The target was an oxidoreductase FAD/NAD(P)-binding domain-containing protein from Viridiplantae.

Target sequence: MIAGGTGITPMWQVAYHILSNPKDQTKVSLIFGNLSENDILIKEELDDLAKQYPEDFHVYYVVNEAGPGWTGGTGFISADTIKAHLPPPSEGTLTLRCGPPGMNKAMEAHLNGLGYTESMQYQF

Starting minibinder sequence: MTLIELLKIKIELDKIIKSGKFKSEKEKEDVKKALFEVKKLIIIRFAKDVTKEYERRYPGQKNNLKLYIEATKEFYKKYEKYIN

Predicted structure:
Amino acid sequence: MIAGGTGITPMWQVAYHILSNPKDQTKVSLIFGNLSENDILIKEELDDLAKQYPEDFHVYYVVNEAGPGWTGGTGFISADTIKAHLPPPSEGTLTLRCGPPGMNKAMEAHLNGLGYTESMQYQF
Amino acid sequence: MTLIELLKIKIELDKIIKSGKFKSEKEKEDVKKALFEVKKLIIIRFAKDVTKEYERRYPGQKNNLKLYIEATKEFYKKYEKYIN
């Protein structure tokens, strides 16, 4: 999952649906991009979800403007960030993306360059 | 509150912020806090509404993740202009 700003809305629903269903063994990795630390909607809920499902859910925050003590990513979500935090391309992998149009285009380009096929990509 | 009522509040708060007409710095900060909280409530309410609509349309299909993603997209596209 790659979300930007309010694009977290469908991502939260799908992630919560997967993780709250004990019959669903899907693992979720989320990269969530925002302008600053103070703009991260539902961060507490996402962090709590990661604590509740530490083997099945991982979240990585990227902000354009970071303050002192920020431990997440900074700047735009790069191809290196995707490679480090998302599963590699495979038949069992689906990448979901939702955010501003510029982010969606940039993430599509990064995913294509990393070897994710069209069948491995879904845009909200 | 319904999703539509929350979206109406978000729109009004967005208008106030764009106007830049605040009586004080405290009022400006209070409006920004309210907007952040309303956006959080929209996300949570959206999730409840999608779950309810999915169960209504596709009873017994809880484990069909592909169908769930498509239903979520359909519902998101209906409201995305107002959410964003």

All structures and changes in binding described here came from computational prediction, with nothing measured at the bench.

The first design changed binder isoleucine 44 to leucine and tyrosine 68 to leucine. Ile44 had no consistent target contact, while Tyr68 hydrogen-bonded to the target's Gln13 and lay against His17. Predicted affinity increased, and this design became the baseline. Leu44 reached the target's Trp12, and Leu68 traded Gln13 for Val14 while keeping His17. Added nonpolar contact may have outweighed the lost hydrogen bond, though neither mutation could be credited alone.

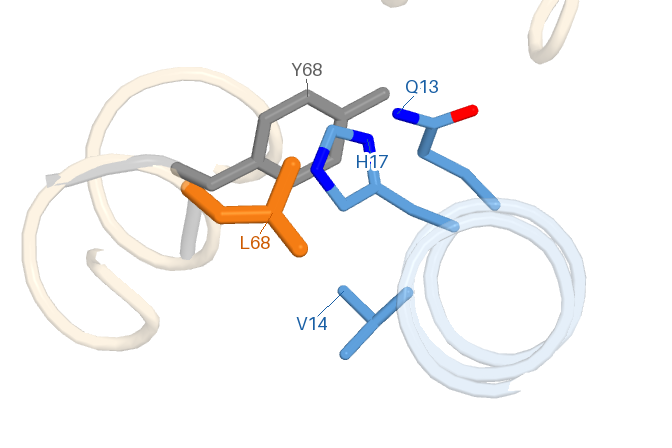
Tyrosine 68 to leucine, with the old side chain gray, the new one orange, and target residues Gln13, Val14 and His17 blue. These views use one predicted model apiece and draw its polar contacts as dashes; the text goes by what most predictions agree on, which may be fewer bonds.

Next came isoleucine 69 to leucine and asparagine 84 to phenylalanine. Ile69, in the binder's third helix, touched the target's Val14, Leu96, Tyr122 and Phe124, and the terminal Asn84 hydrogen-bonded to target Thr6. Predicted affinity fell. Leu69 lost Phe124, and Phe84 rested against Thr6 without the hydrogen bond. Either loss could have been responsible.

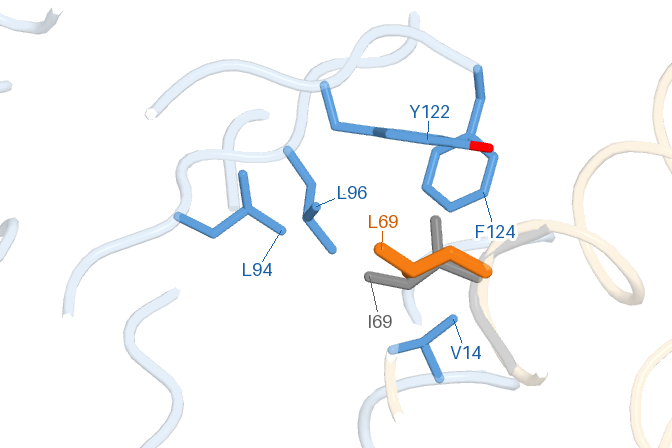
Isoleucine 69 to leucine, near target Val14, Leu96, Tyr122 and Phe124.

Another design combined phenylalanine 36 to leucine, lysine 73 to arginine and asparagine 84 to glycine. Phe36 covered target residues Asp39, Ile40 and Leu41, Lys73 lay along Tyr122 and Phe124 and bonded to the Gln123 backbone, and Asn84 bonded to Thr6. The combination was expected to hurt. Leu36 and Gly84 only grazed the target, and Arg73 kept the aromatic contacts without the backbone bond, so the cost may have been shared.

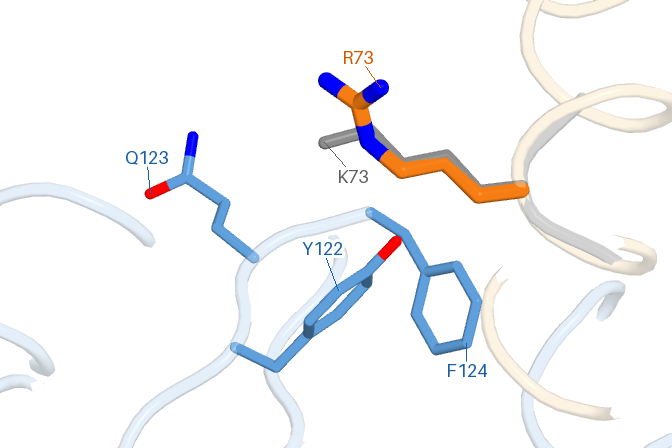
Lysine 73 to arginine, beside target Tyr122, Gln123 and Phe124.

Phenylalanine 46 to proline was paired with glutamate 70 to methionine. Phe46, in the binder's second helix, contacted the target's Thr9 and Gln13, whereas Glu70 only brushed Tyr122. Predicted affinity decreased sharply. Pro46 hardly reached Gln13, and Met70 stayed peripheral. Proline lacks the amide hydrogen a helix needs, and distortion could explain why binder Lys40 also lost its salt bridge to target Glu45, and binder Thr51 its bond to Gln13.

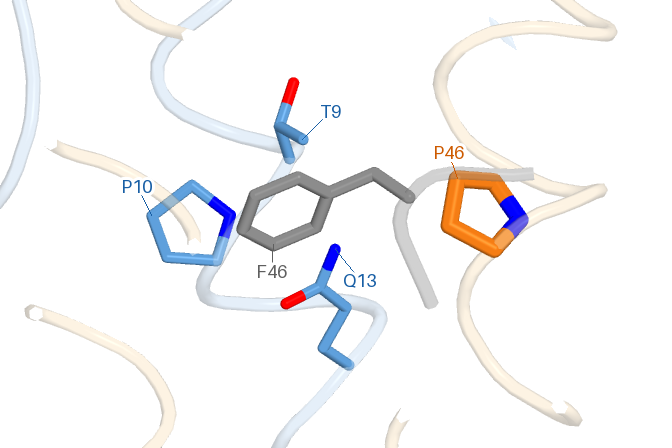
Phenylalanine 46 to proline, near target Thr9, Pro10 and Gln13.

Isoleucine 43 to tyrosine was tested alone. This second-helix residue nestled among the target's Ile8, Thr9, Trp12, Leu41 and Ile42. Predicted affinity fell steeply. Tyr43 reached toward Thr6 and gave up Trp12 and Ile42, suggesting that a long ring with a polar tip fitted poorly in this largely hydrophobic pocket.

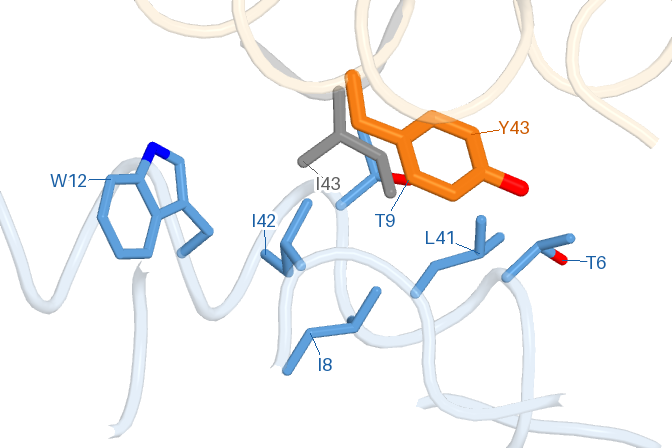
Isoleucine 43 to tyrosine, among target Thr6, Ile8, Thr9, Trp12, Leu41 and Ile42.

The following design carried leucine 44 to methionine, lysine 62 to threonine and glutamate 70 to serine. Leu44 touched target Trp12, the loop residue Lys62 touched His17 and Asn21 with a backbone bond to His17, and Glu70 skimmed Tyr122. Predicted affinity was essentially unchanged, and the baseline stayed. Met44 additionally reached the target's Ile42 and Glu45, Thr62 moved its backbone bond to Asn21, and Ser70 made no lasting contact. These positions may have been tolerant, or gains and losses may have cancelled.

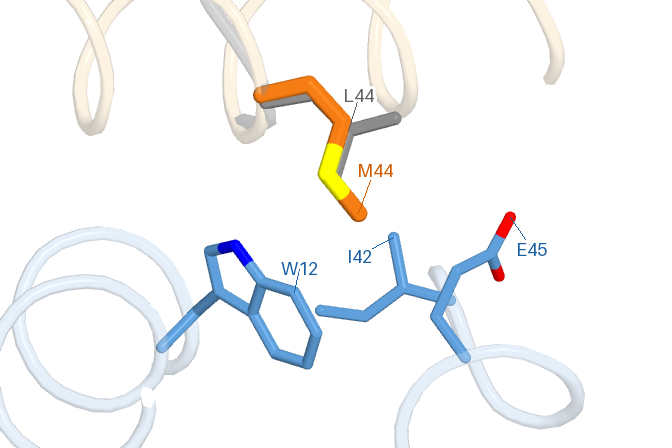
Leucine 44 to methionine, beside target Trp12, Ile42 and Glu45.

Threonine 72 to leucine altered a third-helix residue surrounded by the target's Pro10, Gln13, Val14 and Phe124. This single mutation was expected to hurt greatly. Both Leu72 and the binder's nearby Leu68 lost contact with Val14. The larger side chain probably crowded a snug site and held the helix away from the target.

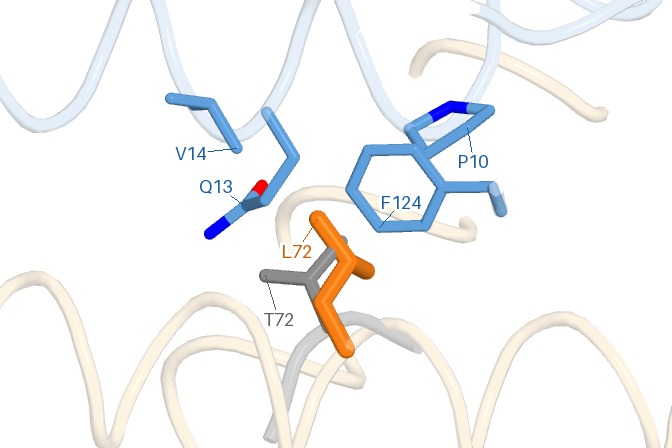
Threonine 72 to leucine, among target Pro10, Gln13, Val14 and Phe124.

Alanine 47 to phenylalanine came with asparagine 63 to alanine. Ala47 sat against target Gln13, and Asn63 hydrogen-bonded to target Asn21. Predicted affinity decreased. Phe47 added contacts with Trp12 and Tyr16, but binder Leu44 lost Trp12 and binder Phe46 lost Gln13, while Ala63 could not keep the hydrogen bond. The new ring may have displaced useful neighbours, although the loop mutation could also have contributed.

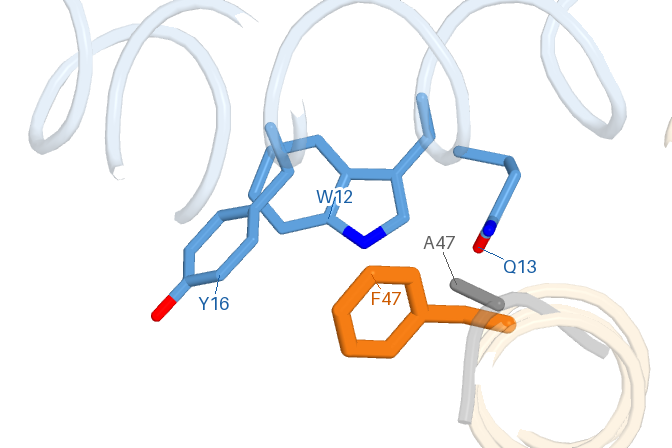
Alanine 47 to phenylalanine, near target Trp12, Gln13 and Tyr16.

The next mutations were phenylalanine 36 to isoleucine, leucine 44 to phenylalanine and isoleucine 83 to tyrosine. Phe36 lay over the target's Asp39 to Leu41, Leu44 met Trp12, and Ile83 lightly touched Thr6 and Thr9. Together they lowered predicted affinity. Ile36 kept only faint contacts, Phe44 spread onto Ile42 and Glu45, and Tyr83 settled against Thr9. Binder Lys40 lost its salt bridge to Glu45, perhaps because the ring at 44 intruded.

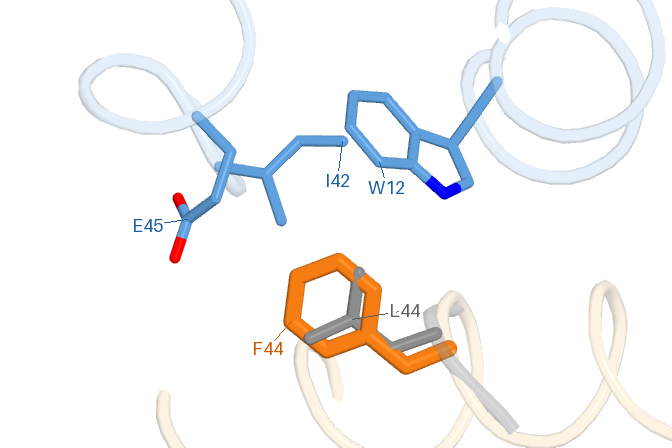
Leucine 44 to phenylalanine, beside target Trp12, Ile42 and Glu45.

Isoleucine 69 to leucine then returned on its own, at the position facing target Val14, Leu96, Tyr122 and Phe124. Predicted affinity rose, making this the new baseline. Leu69 again let go of Phe124, while binder Leu68 gained target Ile18 and binder Ile83 gained Thr9. Some hydrogen bonds elsewhere disappeared, so the contacts did not clearly explain the gain, though leucine's stronger preference for helices may have helped. The result pointed to Phe84 as the liability in the earlier pairing.

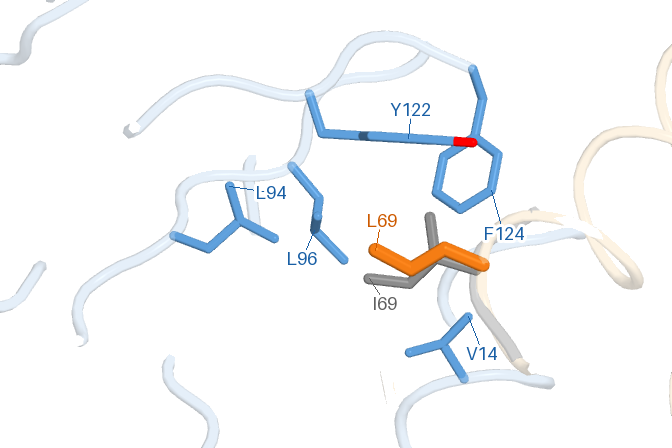
Isoleucine 69 to leucine, with target Val14, Leu94, Leu96, Tyr122 and Phe124.

Isoleucine 43 to leucine, leucine 68 to lysine and glutamate 70 to proline were made together. Ile43 filled the pocket by target Trp12, Leu68 touched Val14, His17 and Ile18, and Glu70 lay at the edge of Tyr122. A large decrease in affinity was predicted. Leu43 lost Ile8 and Leu41, Lys68 retained only His17, and Pro70 remained marginal. A poorer pocket fit, a charge near nonpolar residues and a proline within a helix were all plausible causes.

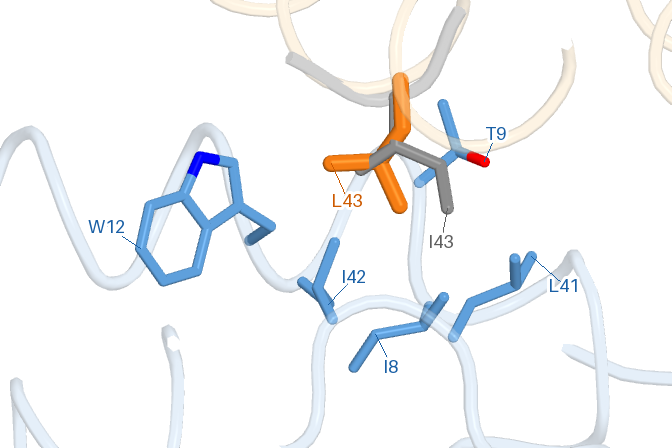
Isoleucine 43 to leucine, among target Ile8, Thr9, Trp12, Leu41 and Ile42.

A further design changed phenylalanine 36 to glutamine, tyrosine 54 to asparagine and lysine 62 to phenylalanine. Phe36 covered the target loop around Leu41, Tyr54 and Lys62 both leaned on target His17, and Lys62 also met Asn21. Predicted affinity fell a long way. Gln36 made only glancing contacts, Asn54 no longer reached the target, and Phe62 held His17 but lost Asn21. Thinner coverage at both sites may have added up.

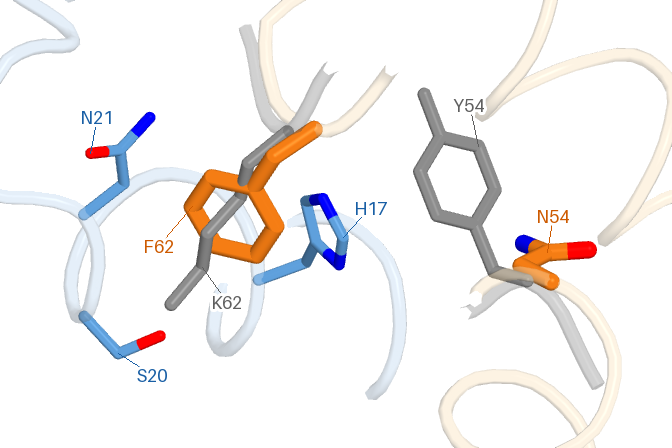
Lysine 62 to phenylalanine and tyrosine 54 to asparagine, near target His17, Ser20 and Asn21.

Phenylalanine 36 to proline was then joined by asparagine 63 to leucine and leucine 68 to alanine. Phe36 rested on the target's Asp39 to Leu41, Asn63 touched Asp24, and Leu68 spanned Val14, His17 and Ile18. These mutations were expected to hurt substantially. Leu63 added His17, Ile18 and Asn21, but binder Lys62 lost its hold on His17 and Asn21, and Pro36 and Ala68 scarcely met the target. The new loop contacts apparently could not offset those losses.

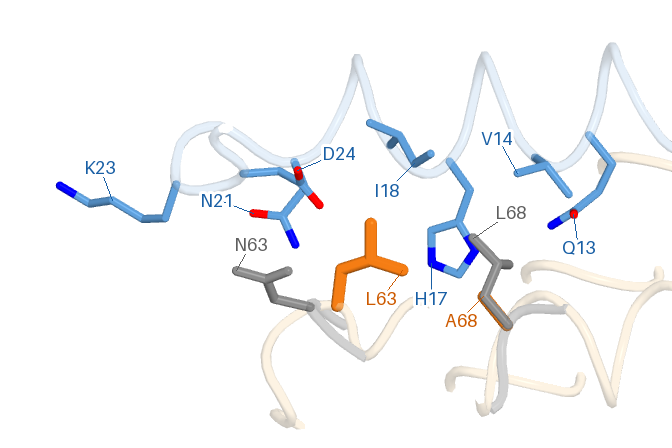
Asparagine 63 to leucine and leucine 68 to alanine, near target Val14, His17, Ile18, Asn21 and Asp24.

Phenylalanine 46 to histidine accompanied leucine 65 to tyrosine. Phe46 contacted target Thr9 and Gln13, while Leu65 only brushed Ile18 and Leu94. Predicted affinity dropped markedly. His46 kept just Thr9, and Tyr65 pressed against Ile18 as binder Leu68 lost Val14. Either a more polar ring at 46 or extra bulk at 65 could have unsettled the fit.

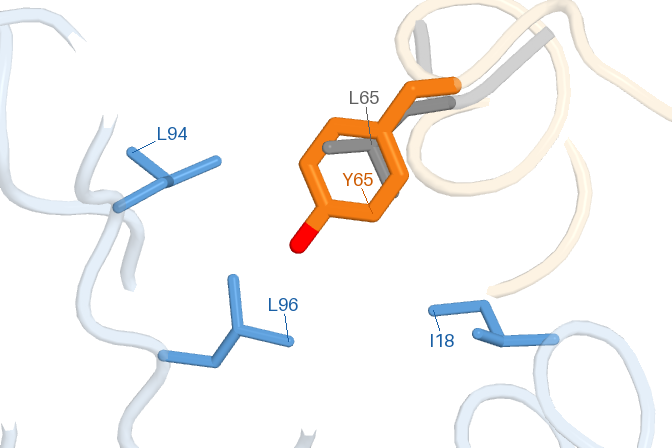
Leucine 65 to tyrosine, near target Ile18, Leu94 and Leu96.

Glutamate 12 to serine, phenylalanine 36 to histidine and threonine 51 to serine formed the next design. Glu12, in the binder's first helix, had no stable target contact, Phe36 touched the target's Asp39, Ile40 and Leu41, and Thr51 hydrogen-bonded to Gln13. Predicted affinity increased, and all three mutations entered the baseline. Ser12 stayed off the interface, His36 held only Leu41, and Ser51 preserved the bond. These contacts did not account for the improvement, and no mutation was tested separately.

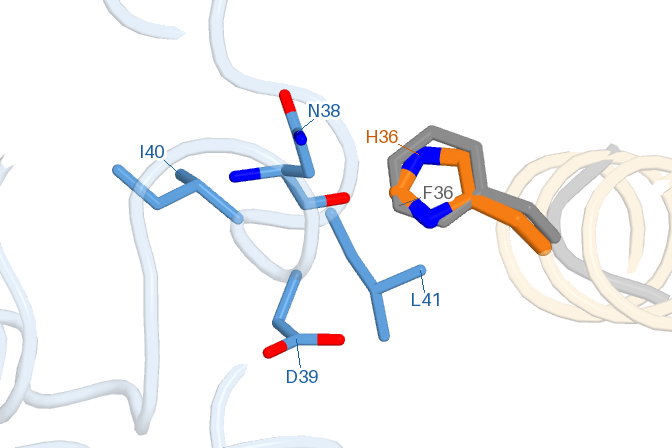
Phenylalanine 36 to histidine, beside target Asn38, Asp39, Ile40 and Leu41.

Isoleucine 43 to glycine was combined with asparagine 63 to glutamate and lysine 77 to leucine. Ile43 occupied the target's Trp12 pocket, Asn63 touched Asp24 and bonded to the Lys23 backbone, and Lys77 bonded to the Phe124 backbone. Predicted affinity decreased greatly. Gly43 left the pocket nearly empty, Glu63 stayed by Lys23 and Asp24 without the bond, and Leu77 lost contact. The vacated pocket was a likely cause, though not an isolated one.

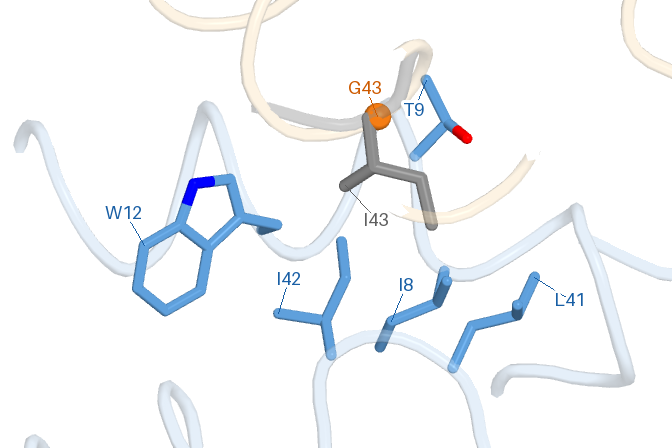
Isoleucine 43 to glycine, among target Ile8, Thr9, Trp12, Leu41 and Ile42.

The best design overall carried Ser12, His36, Leu44, Ser51, Leu68 and Leu69. Its modelled interface was confident, and its predicted affinity was far above that of the starting binder.

Final sequence: MTLIELLKIKISLDKIIKSGKFKSEKEKEDVKKALHEVKKLIILRFAKDVSKEYERRYPGQKNNLKLLLEATKEFYKKYEKYIN

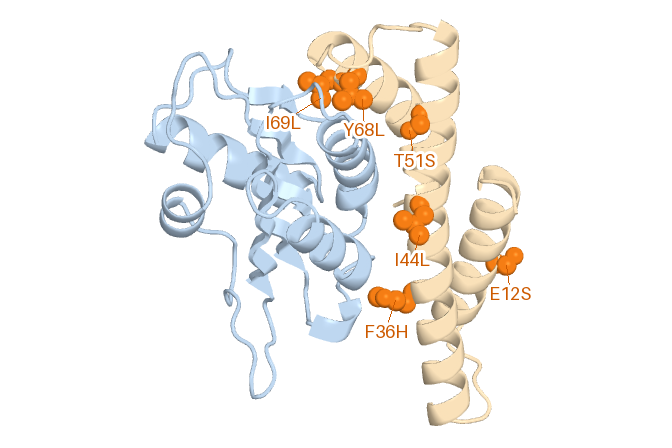
The final complex, with the target pale blue, the binder pale orange and the side chains that differ from the start as orange spheres.

Overall, the predictions favored two binder helices fitted closely against the target helix bearing Thr9, Trp12, Gln13, Val14 and His17. Single mutations gave the clearest evidence: isoleucine over tyrosine at binder position 43 in the hydrophobic pocket, compact threonine over leucine at 72, and leucine over isoleucine at 69 against the target's Val14, Leu96 and Tyr122.

Combined mutations more tentatively favored binder leucines at 44 and 68, phenylalanine at 46, alanine at 47, tyrosine at 54, and a small hydroxyl side chain at 51 for target Gln13. Position 36 accommodated phenylalanine or histidine against target Leu41. Around this core, the best model kept polar links from binder Lys40 to target Glu45, from Lys73 and Lys77 to the target's C-terminal backbone, and from Asn84 to target Thr6. The predictions argued against adding bulk at snug sites, shrinking or charging the nonpolar anchors, and placing proline within the binding helices, and extra contacts at one residue were no guarantee of higher predicted affinity.